# Antibody mutations at the interface with a YCII-related protein

The target was a YCII-related domain-containing protein from Nitrososphaerota.

Target sequence: MPYFVVLLETIAGVEPTQNQRRSHLDHLASLKARGILFASGRFKDGSGGLYILEAKNIEEARSLAESDPYVKFGLRRCTVKEWDRVY

Starting antibody Fv, numbered sequentially along each chain: VH: QVQLVQSGGEVKKPGASVKVSCKASGYTFTSHAISWVRQAPGQGLEWMGWIYPKDGDTNYEQKFQGRVTMTTDTSTGTAYMELRSLTSDDTAVYYCARRYFISDEKKSGYFLDVWGQGTTVTVSS VL: DIQLTQSPDSLAVSLGERATINCKSSQSFLPSNDGYTDLAWYQQKPGQPPKLLIYWNSKRFSGVPDRFSGSGSGTDFTLTISSLQAEDVAVYYCQQFYGGTLTFGGGTKVDIK

In silico complex, binder last:
Amino acid sequence: MPYFVVLLETIAGVEPTQNQRRSHLDHLASLKARGILFASGRFKDGSGGLYILEAKNIEEARSLAESDPYVKFGLRRCTVKEWDRVY
Amino acid sequence: QVQLVQSGGEVKKPGASVKVSCKASGYTFTSHAISWVRQAPGQGLEWMGWIYPKDGDTNYEQKFQGRVTMTTDTSTGTAYMELRSLTSDDTAVYYCARRYFISDEKKSGYFLDVWGQGTTVTVSS
Amino acid sequence: DIQLTQSPDSLAVSLGERATINCKSSQSFLPSNDGYTDLAWYQQKPGQPPKLLIYWNSKRFSGVPDRFSGSGSGTDFTLTISSLQAEDVAVYYCQQFYGGTLTFGGGTKVDIK
């Protein structure tokens, strides 16, 4: 299974509500329960975070990324990049 | 060929409700949000809200909060917009449009790439 | 929230001449220097639904003639029709997606002089 980085960056003037943060965490928990969340974390400088998915292709990875409440509600700037895991 | 086909025009009295349908075809219905946009005669475009069919999440423009309900039927690929407590100010053409999320390695964005033909709702006494 | 102000409200341009439409956002949301902007332009001909022309500020949608171009950054954006054709008579709208909401400009009507 190929790996994909989902990069989430903060947007000036846009803050998720408490409920939206919970929904984002539920999204991540769902991906983990499905065995397709390889890693997840926030940047310590507060500029955002990323998570790494296993998906069959880029189209699936983008679909998974868009279902994230942070993405579908436009609360983070989202980019998706295929990642060749070496180690 | 991606298509959105809307229900026919309606004439309503003040205080009534209207429910407009939008049948999608040619793409995976659950993969994209559907936005609803209206246009009063001689006026500009006014976004009403969107619904994400995969999970039913909605986001309504504040002006319509409490008066609008957006739903989907994923088995038929159909989106619905219901507007309640109609006044003459609600006379407009109502459009559904597919919200396309695009992301490459460097950029992302959202736009309305496919539009329905429009449904005219006339509210008069 | 974001307000988009278009100018002019209307303009008349001779066939083959340049038409310029401005869109001003009440708030800058460009956080970086990479040119990323989630701004789109739509064309609406009389009696028709809107059609997407431009996304990402400057990227032409499939099938859009190259006489249409978008530019700008920060709060100031421009749609240019380099050589106006008869089929370009329409109302043009800018649009932003910000914080989960879509905002449209008020529209600019383009006619032939």

All structures and effects described here were predicted computationally, and none has been checked by experiment.

## CDR-H3 and CDR-L3

The starting antibody served as the first template, the best design so far against which each new one was compared. Combining heavy-chain F101W and S108Y with light-chain G100N was predicted to diminish binding sharply. The pose shifted, with the tryptophan moving from target E66, V71 and C78 to R62 and V80, and the tyrosine occupying E66 and V71 instead. Light-chain position 100 lost its backbone hydrogen bond to target F73. The added bulk may have displaced the loops.

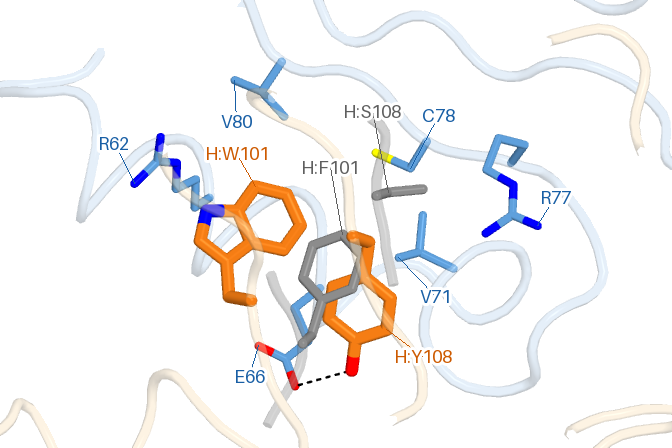
Heavy-chain F101W and S108Y near target R62, E66, V71, C78 and V80, with old side chains in gray, new ones in orange and target residues in blue. In every panel, a dashed line is a polar contact in that particular model; the text counts only contacts that most of the models share.

Light-chain G100Y alone was also predicted to diminish binding greatly, and no reliable pose emerged. This CDR-L3 glycine had bonded backbone to backbone with target F73, at the end of a helix. So close an approach may leave little room for a side chain, or require a conformation that glycine adopts most easily.

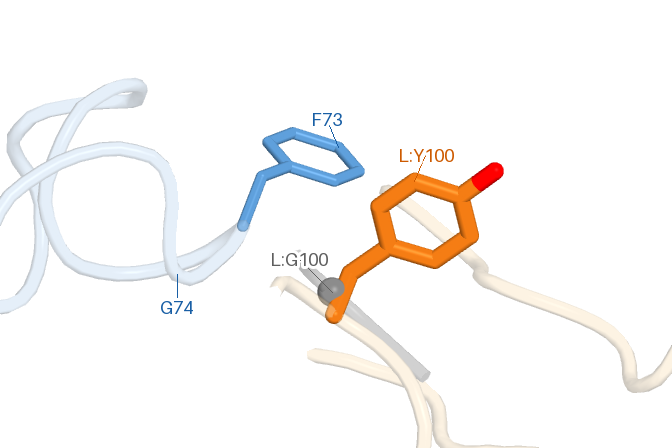
Light-chain G100Y beside target F73 and G74.

Heavy-chain S103V with light-chain P31F and D34E was predicted to boost binding. The valine gave up serine's hydrogen bonds to the target's C78 and V80 backbone, but nestled against R62, C78, T79 and V80 and kept its own backbone bond to R62. Heavy-chain D104 gained a backbone bond with target V80. Since the light-chain residues made little contact, the strand-favoring valine was the likeliest contributor, although it was not tested alone. This design became the template.

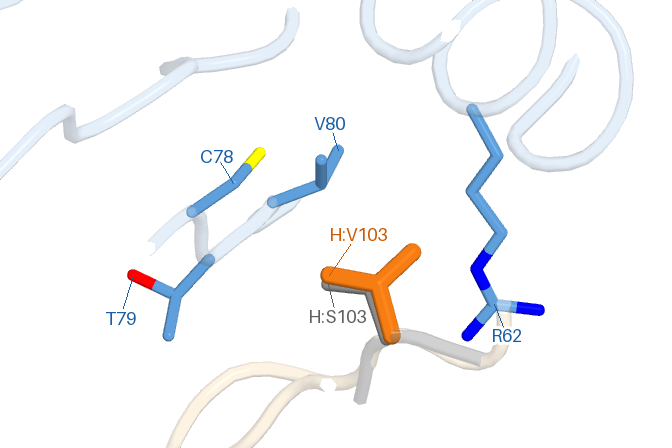
Heavy-chain S103V among target R62, C78, T79 and V80.

A large predicted loss of binding followed heavy-chain S31K, R99E and D104L, and the complex could not be modelled with confidence. In the template, S31 had only grazed target E66, R99 had hydrogen-bonded to the target's K72 backbone, and D104 had paired with the V80 backbone. Glutamate cannot replace arginine as a donor to a carbonyl, making R99E a plausible but unproven cause.

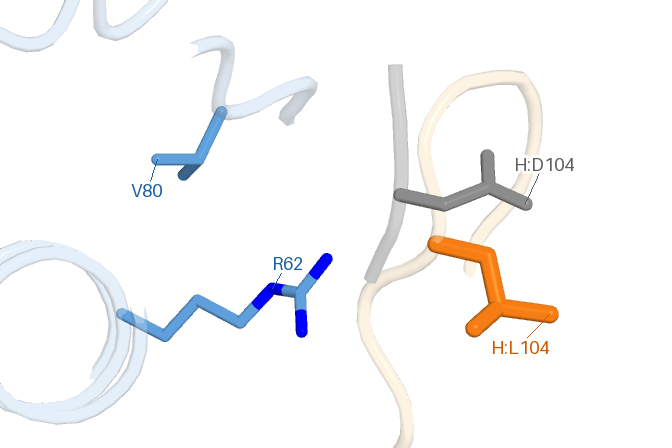
Heavy-chain D104L near target R62 and V80.

Heavy-chain E105I with light-chain Y98R and G100D was predicted to diminish binding severely, again leaving the pose uncertain. Heavy-chain E105 had rested against target K81, while light-chain Y98 had covered target V14 and bonded to the G13 backbone. Placing charges at that nonpolar contact and at the glycine next to target F73 may have been costly.

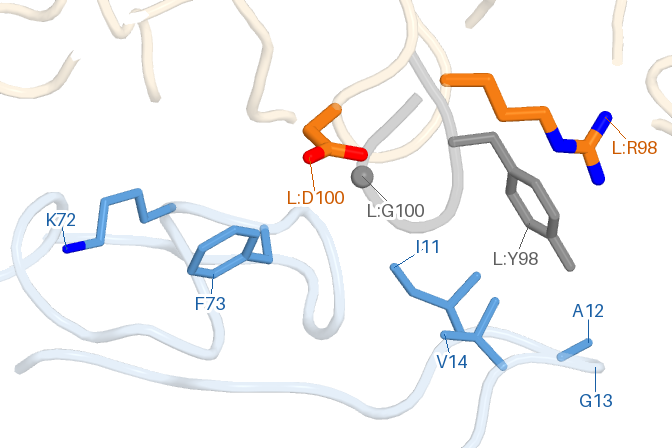
Light-chain Y98R and G100D near target I11 to V14, K72 and F73.

## CDR-H1 and the loops along the target strand

Heavy-chain H32K was predicted to boost binding. The CDR-H1 histidine had made no lasting contact, whereas the longer, positively charged lysine formed a salt bridge with E66 on the target helix. That pairing apparently outweighed the loss of heavy-chain Y52's contact with E66 and of light-chain Y98's bond to target G13. The mutation was carried into the new template.

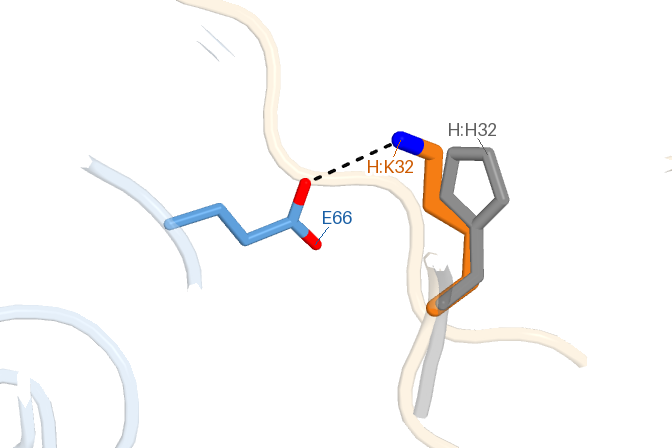
Heavy-chain H32K and target E66.

Together, heavy-chain E105Y and light-chain S32H and F97Q were predicted to diminish binding markedly. The tyrosine still met target K81 but lacked the backbone bond to V80 that E105 made in this template. Light-chain F97 had lain against target F73 and G74, whereas the polar glutamine merely brushed G74. Either loss could have mattered more than the change at light-chain position 32, which had scarcely reached the target.

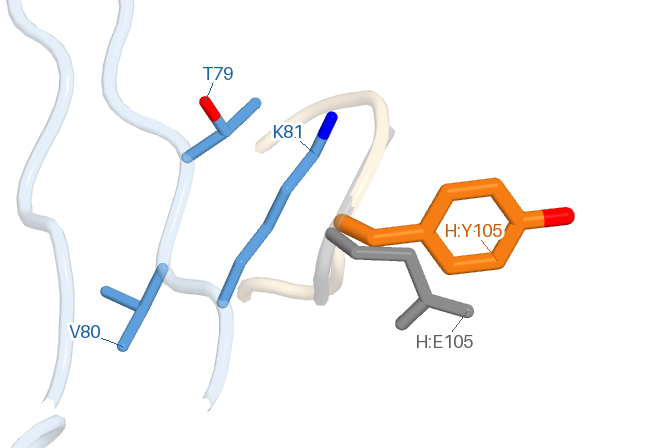
Heavy-chain E105Y beside target T79, V80 and K81.

The design with heavy-chain F101L, E105D and K106S showed a steep fall in predicted binding. Leucine retained target E66 and V71 but no longer reached C78, and aspartate retained K81 without the V80 backbone bond. Position 106 stayed marginal, while heavy-chain V103 lost its packing against target R62. Together these changes suggested a more loosely seated CDR-H3.

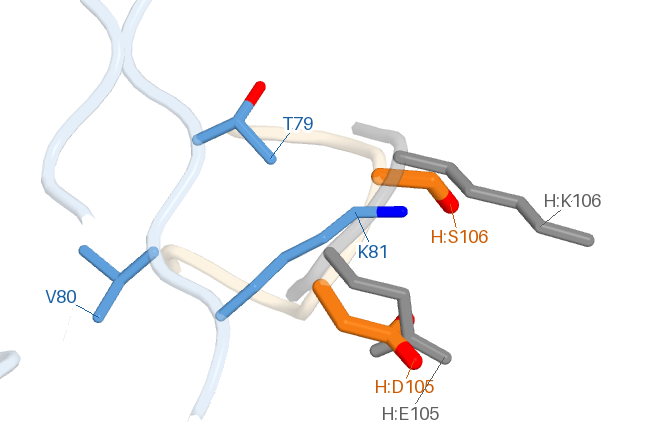
Heavy-chain E105D and K106S near target T79, V80 and K81.

## CDR-H1 and CDR-L1

Heavy-chain S31G with light-chain F31K and S32D left predicted binding essentially unchanged. The light-chain phenylalanine had leaned on target R77 in this template, whereas the lysine only skimmed A12 and the new aspartate only skimmed R77. The heavy-chain glycine stayed at the fringe of target E66. These peripheral contacts appeared to contribute little.

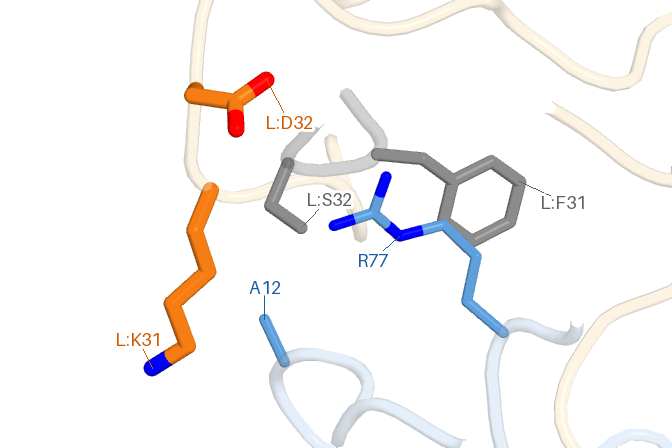
Light-chain F31K and S32D near target A12 and R77, with the old binder laid onto the new pose.

Heavy-chain S31D alone made no appreciable difference to predicted binding. Like serine, the aspartate made only glancing contact with target E66, now also with S63. It was probably too far out for its negative charge to matter.

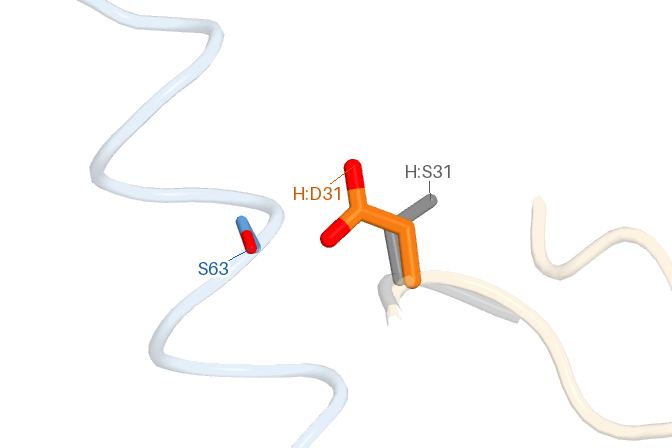
Heavy-chain S31D near target S63.

Predicted binding was likewise about the same with light-chain F31W. Both rings lay against target R77, as aromatic groups often do with arginine, and the larger one found no additional partner. The template was retained.

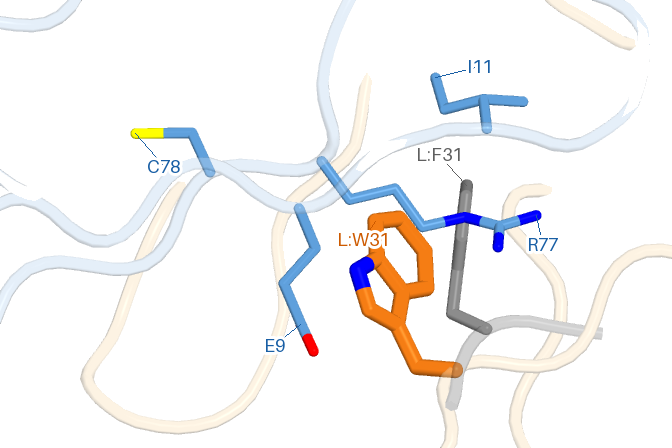
Light-chain F31W near target E9, I11, R77 and C78.

## Contacts with the target's loops, helix and strand

Heavy-chain S31A with light-chain Y98R and G100V was predicted to diminish binding substantially. The arginine preserved tyrosine's hydrogen bond to the target's A12 backbone but not its nonpolar contacts with I11 and V14. The valine lost the backbone bond to target F73, and both heavy-chain N59 and light-chain F97 came away from that residue. With the alanine remaining peripheral, the damage probably arose in CDR-L3.

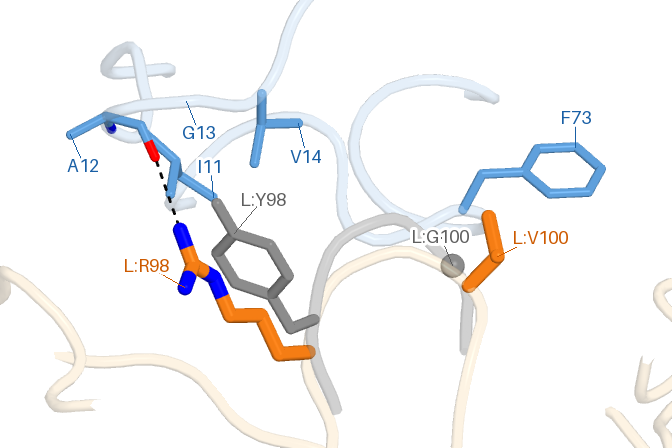
Light-chain Y98R and G100V near target I11 to V14 and F73.

Heavy-chain E105P, K106R and Y110R were together predicted to diminish binding strongly. Proline, which has no backbone NH, lost the bond to target V80, and R110 kept the hydrogen bond to target V71 without tyrosine's packing. Heavy-chain D104's bond to V80, V103's contact with C78 and K32's salt bridge with E66 also disappeared. A new bond from the R106 backbone to target R77 evidently did not compensate.

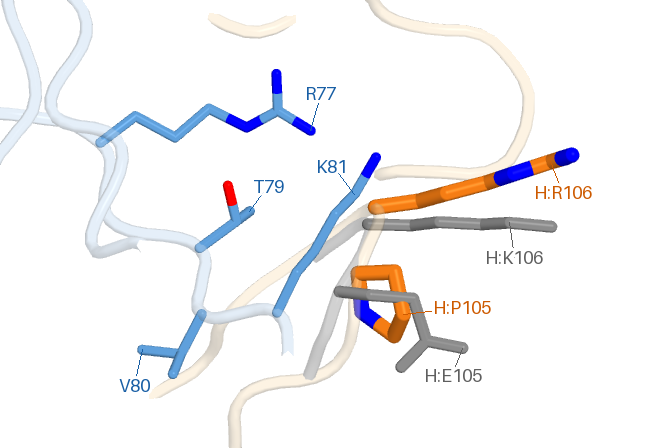
Heavy-chain E105P and K106R along target R77, T79, V80 and K81.

For heavy-chain V103E with light-chain Y36S and G100L, predicted binding dropped greatly and no dependable pose was found. Glutamate might have paired with target R62, but it also placed a charge where valine had fitted against C78, T79 and V80. Light-chain Y36 had made only slight contact with target R77. Because the light-chain glycine was replaced as well, the effect of V103E could not be separated.

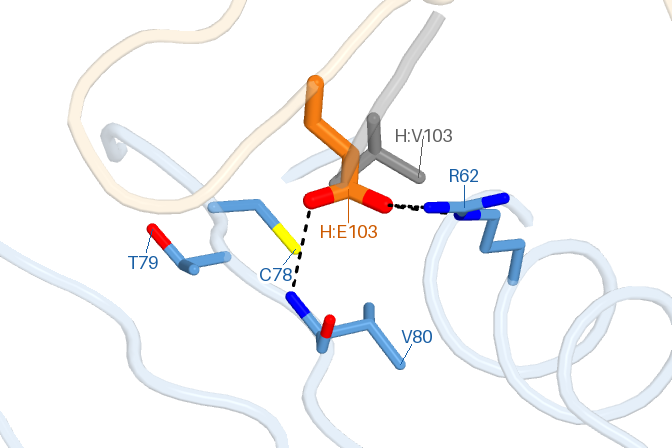
Heavy-chain V103E among target R62, C78, T79 and V80.

On its own, heavy-chain S31A had little effect on predicted binding. Alanine, like serine, hardly reached target E66. This supported assigning the earlier loss with S31A to the accompanying light-chain Y98R and G100V.

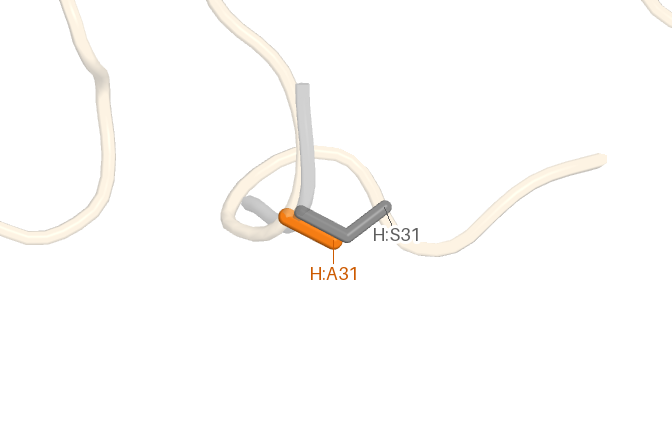
Heavy-chain S31A, with no target residue close enough to be drawn.

Heavy-chain F101Y and V103T with light-chain Y98W were predicted to diminish binding considerably. Both new heavy-chain hydroxyls bonded to the target's C78 backbone, but threonine kept valine's packing only at V80, and heavy-chain D104 lost its bond to that residue. The tryptophan still covered target I11 and V14 without bonding to A12. The new polar contacts apparently counted for less than those surrendered.

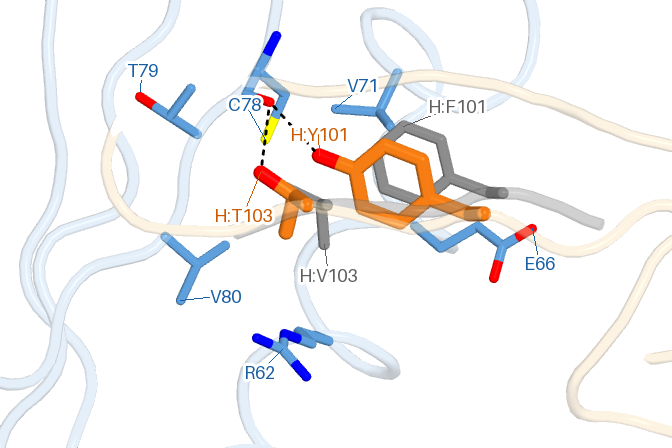
Heavy-chain V103T and F101Y near target R62, E66, V71 and C78 to V80.

With heavy-chain D55N, S108L and Y110F, the predicted loss of binding was large and the pose unresolved. Each mutation removed a group that had made a polar contact: the D55 charge paired with target K72, and the S108 and Y110 hydroxyls bonded to the target backbone at C78 and V71, respectively. Their individual importance remained unknown.

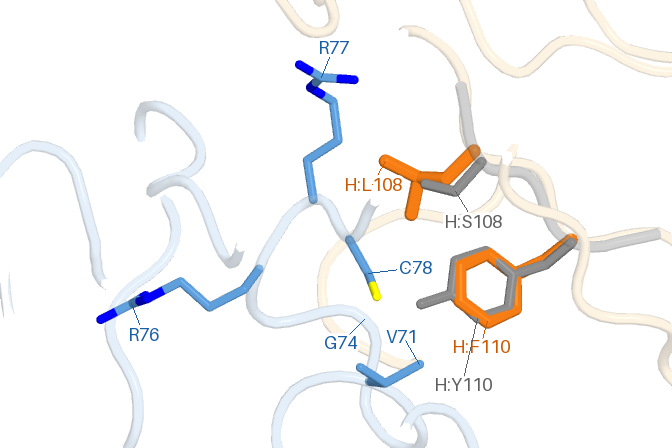
Heavy-chain Y110F and S108L near target V71, G74 and R76 to C78, with the variant laid onto the earlier design's pose.

Heavy-chain D104T and E105D with light-chain F31Y were predicted to boost binding. Both heavy-chain residues kept their backbone bonds with target V80, D105 still met K81, and the tyrosine took over phenylalanine's place against target R77. The contacts therefore did not explain the gain, though threonine's preference for extended conformations may have helped. E105D, earlier part of a design predicted to bind far more weakly, was evidently acceptable in this combination, which became the template.

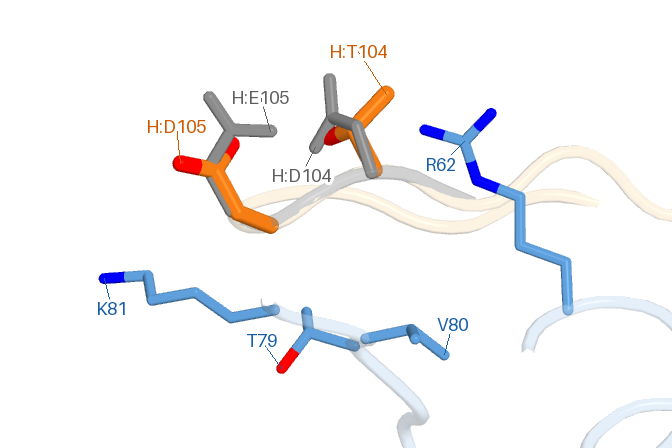
Heavy-chain E105D and D104T near target R62, T79, V80 and K81.

## The interface as a whole

That template was the best design overall, with a confidently modelled interface and far stronger predicted binding than the starting antibody. It carried heavy-chain H32K, S103V, D104T and E105D, and light-chain P31Y and D34E.

Final sequence: VH: QVQLVQSGGEVKKPGASVKVSCKASGYTFTSKAISWVRQAPGQGLEWMGWIYPKDGDTNYEQKFQGRVTMTTDTSTGTAYMELRSLTSDDTAVYYCARRYFIVTDKKSGYFLDVWGQGTTVTVSS VL: DIQLTQSPDSLAVSLGERATINCKSSQSFLYSNEGYTDLAWYQQKPGQPPKLLIYWNSKRFSGVPDRFSGSGSGTDFTLTISSLQAEDVAVYYCQQFYGGTLTFGGGTKVDIK

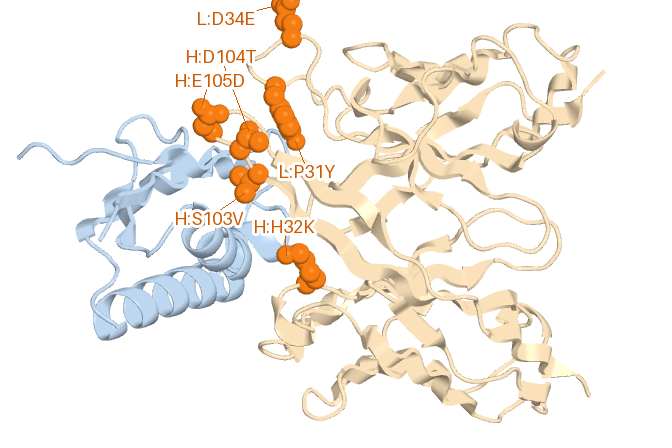
The whole final complex, with the target in pale blue, the binder in pale orange and side chains that differ from the start as orange spheres.

Along the target's R77 to K81 strand, the predictions favored a closely fitted CDR-H3. Its heavy-chain residues were a compact, nonpolar V103, T104 and D105 with backbones paired to V80, and a small hydroxyl at S108. On the target helix, they favored a positive heavy-chain K32 opposite E66, the only improvement traced to a single mutation. The best design also retained aromatic heavy-chain F101 and Y110 against target V71, and surrounded target K72 and F73 with acidic D55 and D57, aromatic W50 and Y52, and the hydrogen-bond donor R99.

In the light chain, the predictions favored glycine at 100 against the target's F73 backbone, with aromatic F97 beside it and Y98 over target I11 and V14. Position 31 of either chain tolerated varied side chains.

The clearest change to avoid was a side chain at light-chain position 100, since every replacement accompanied a large predicted loss, although only tyrosine was tested alone. On evidence from combined mutations, the predictions also argued against replacing the aromatics at heavy-chain 101 and 110 or light-chain 97 and 98, removing the polar groups that engaged target V71, K72 and C78, or disturbing the backbone pairing with V80.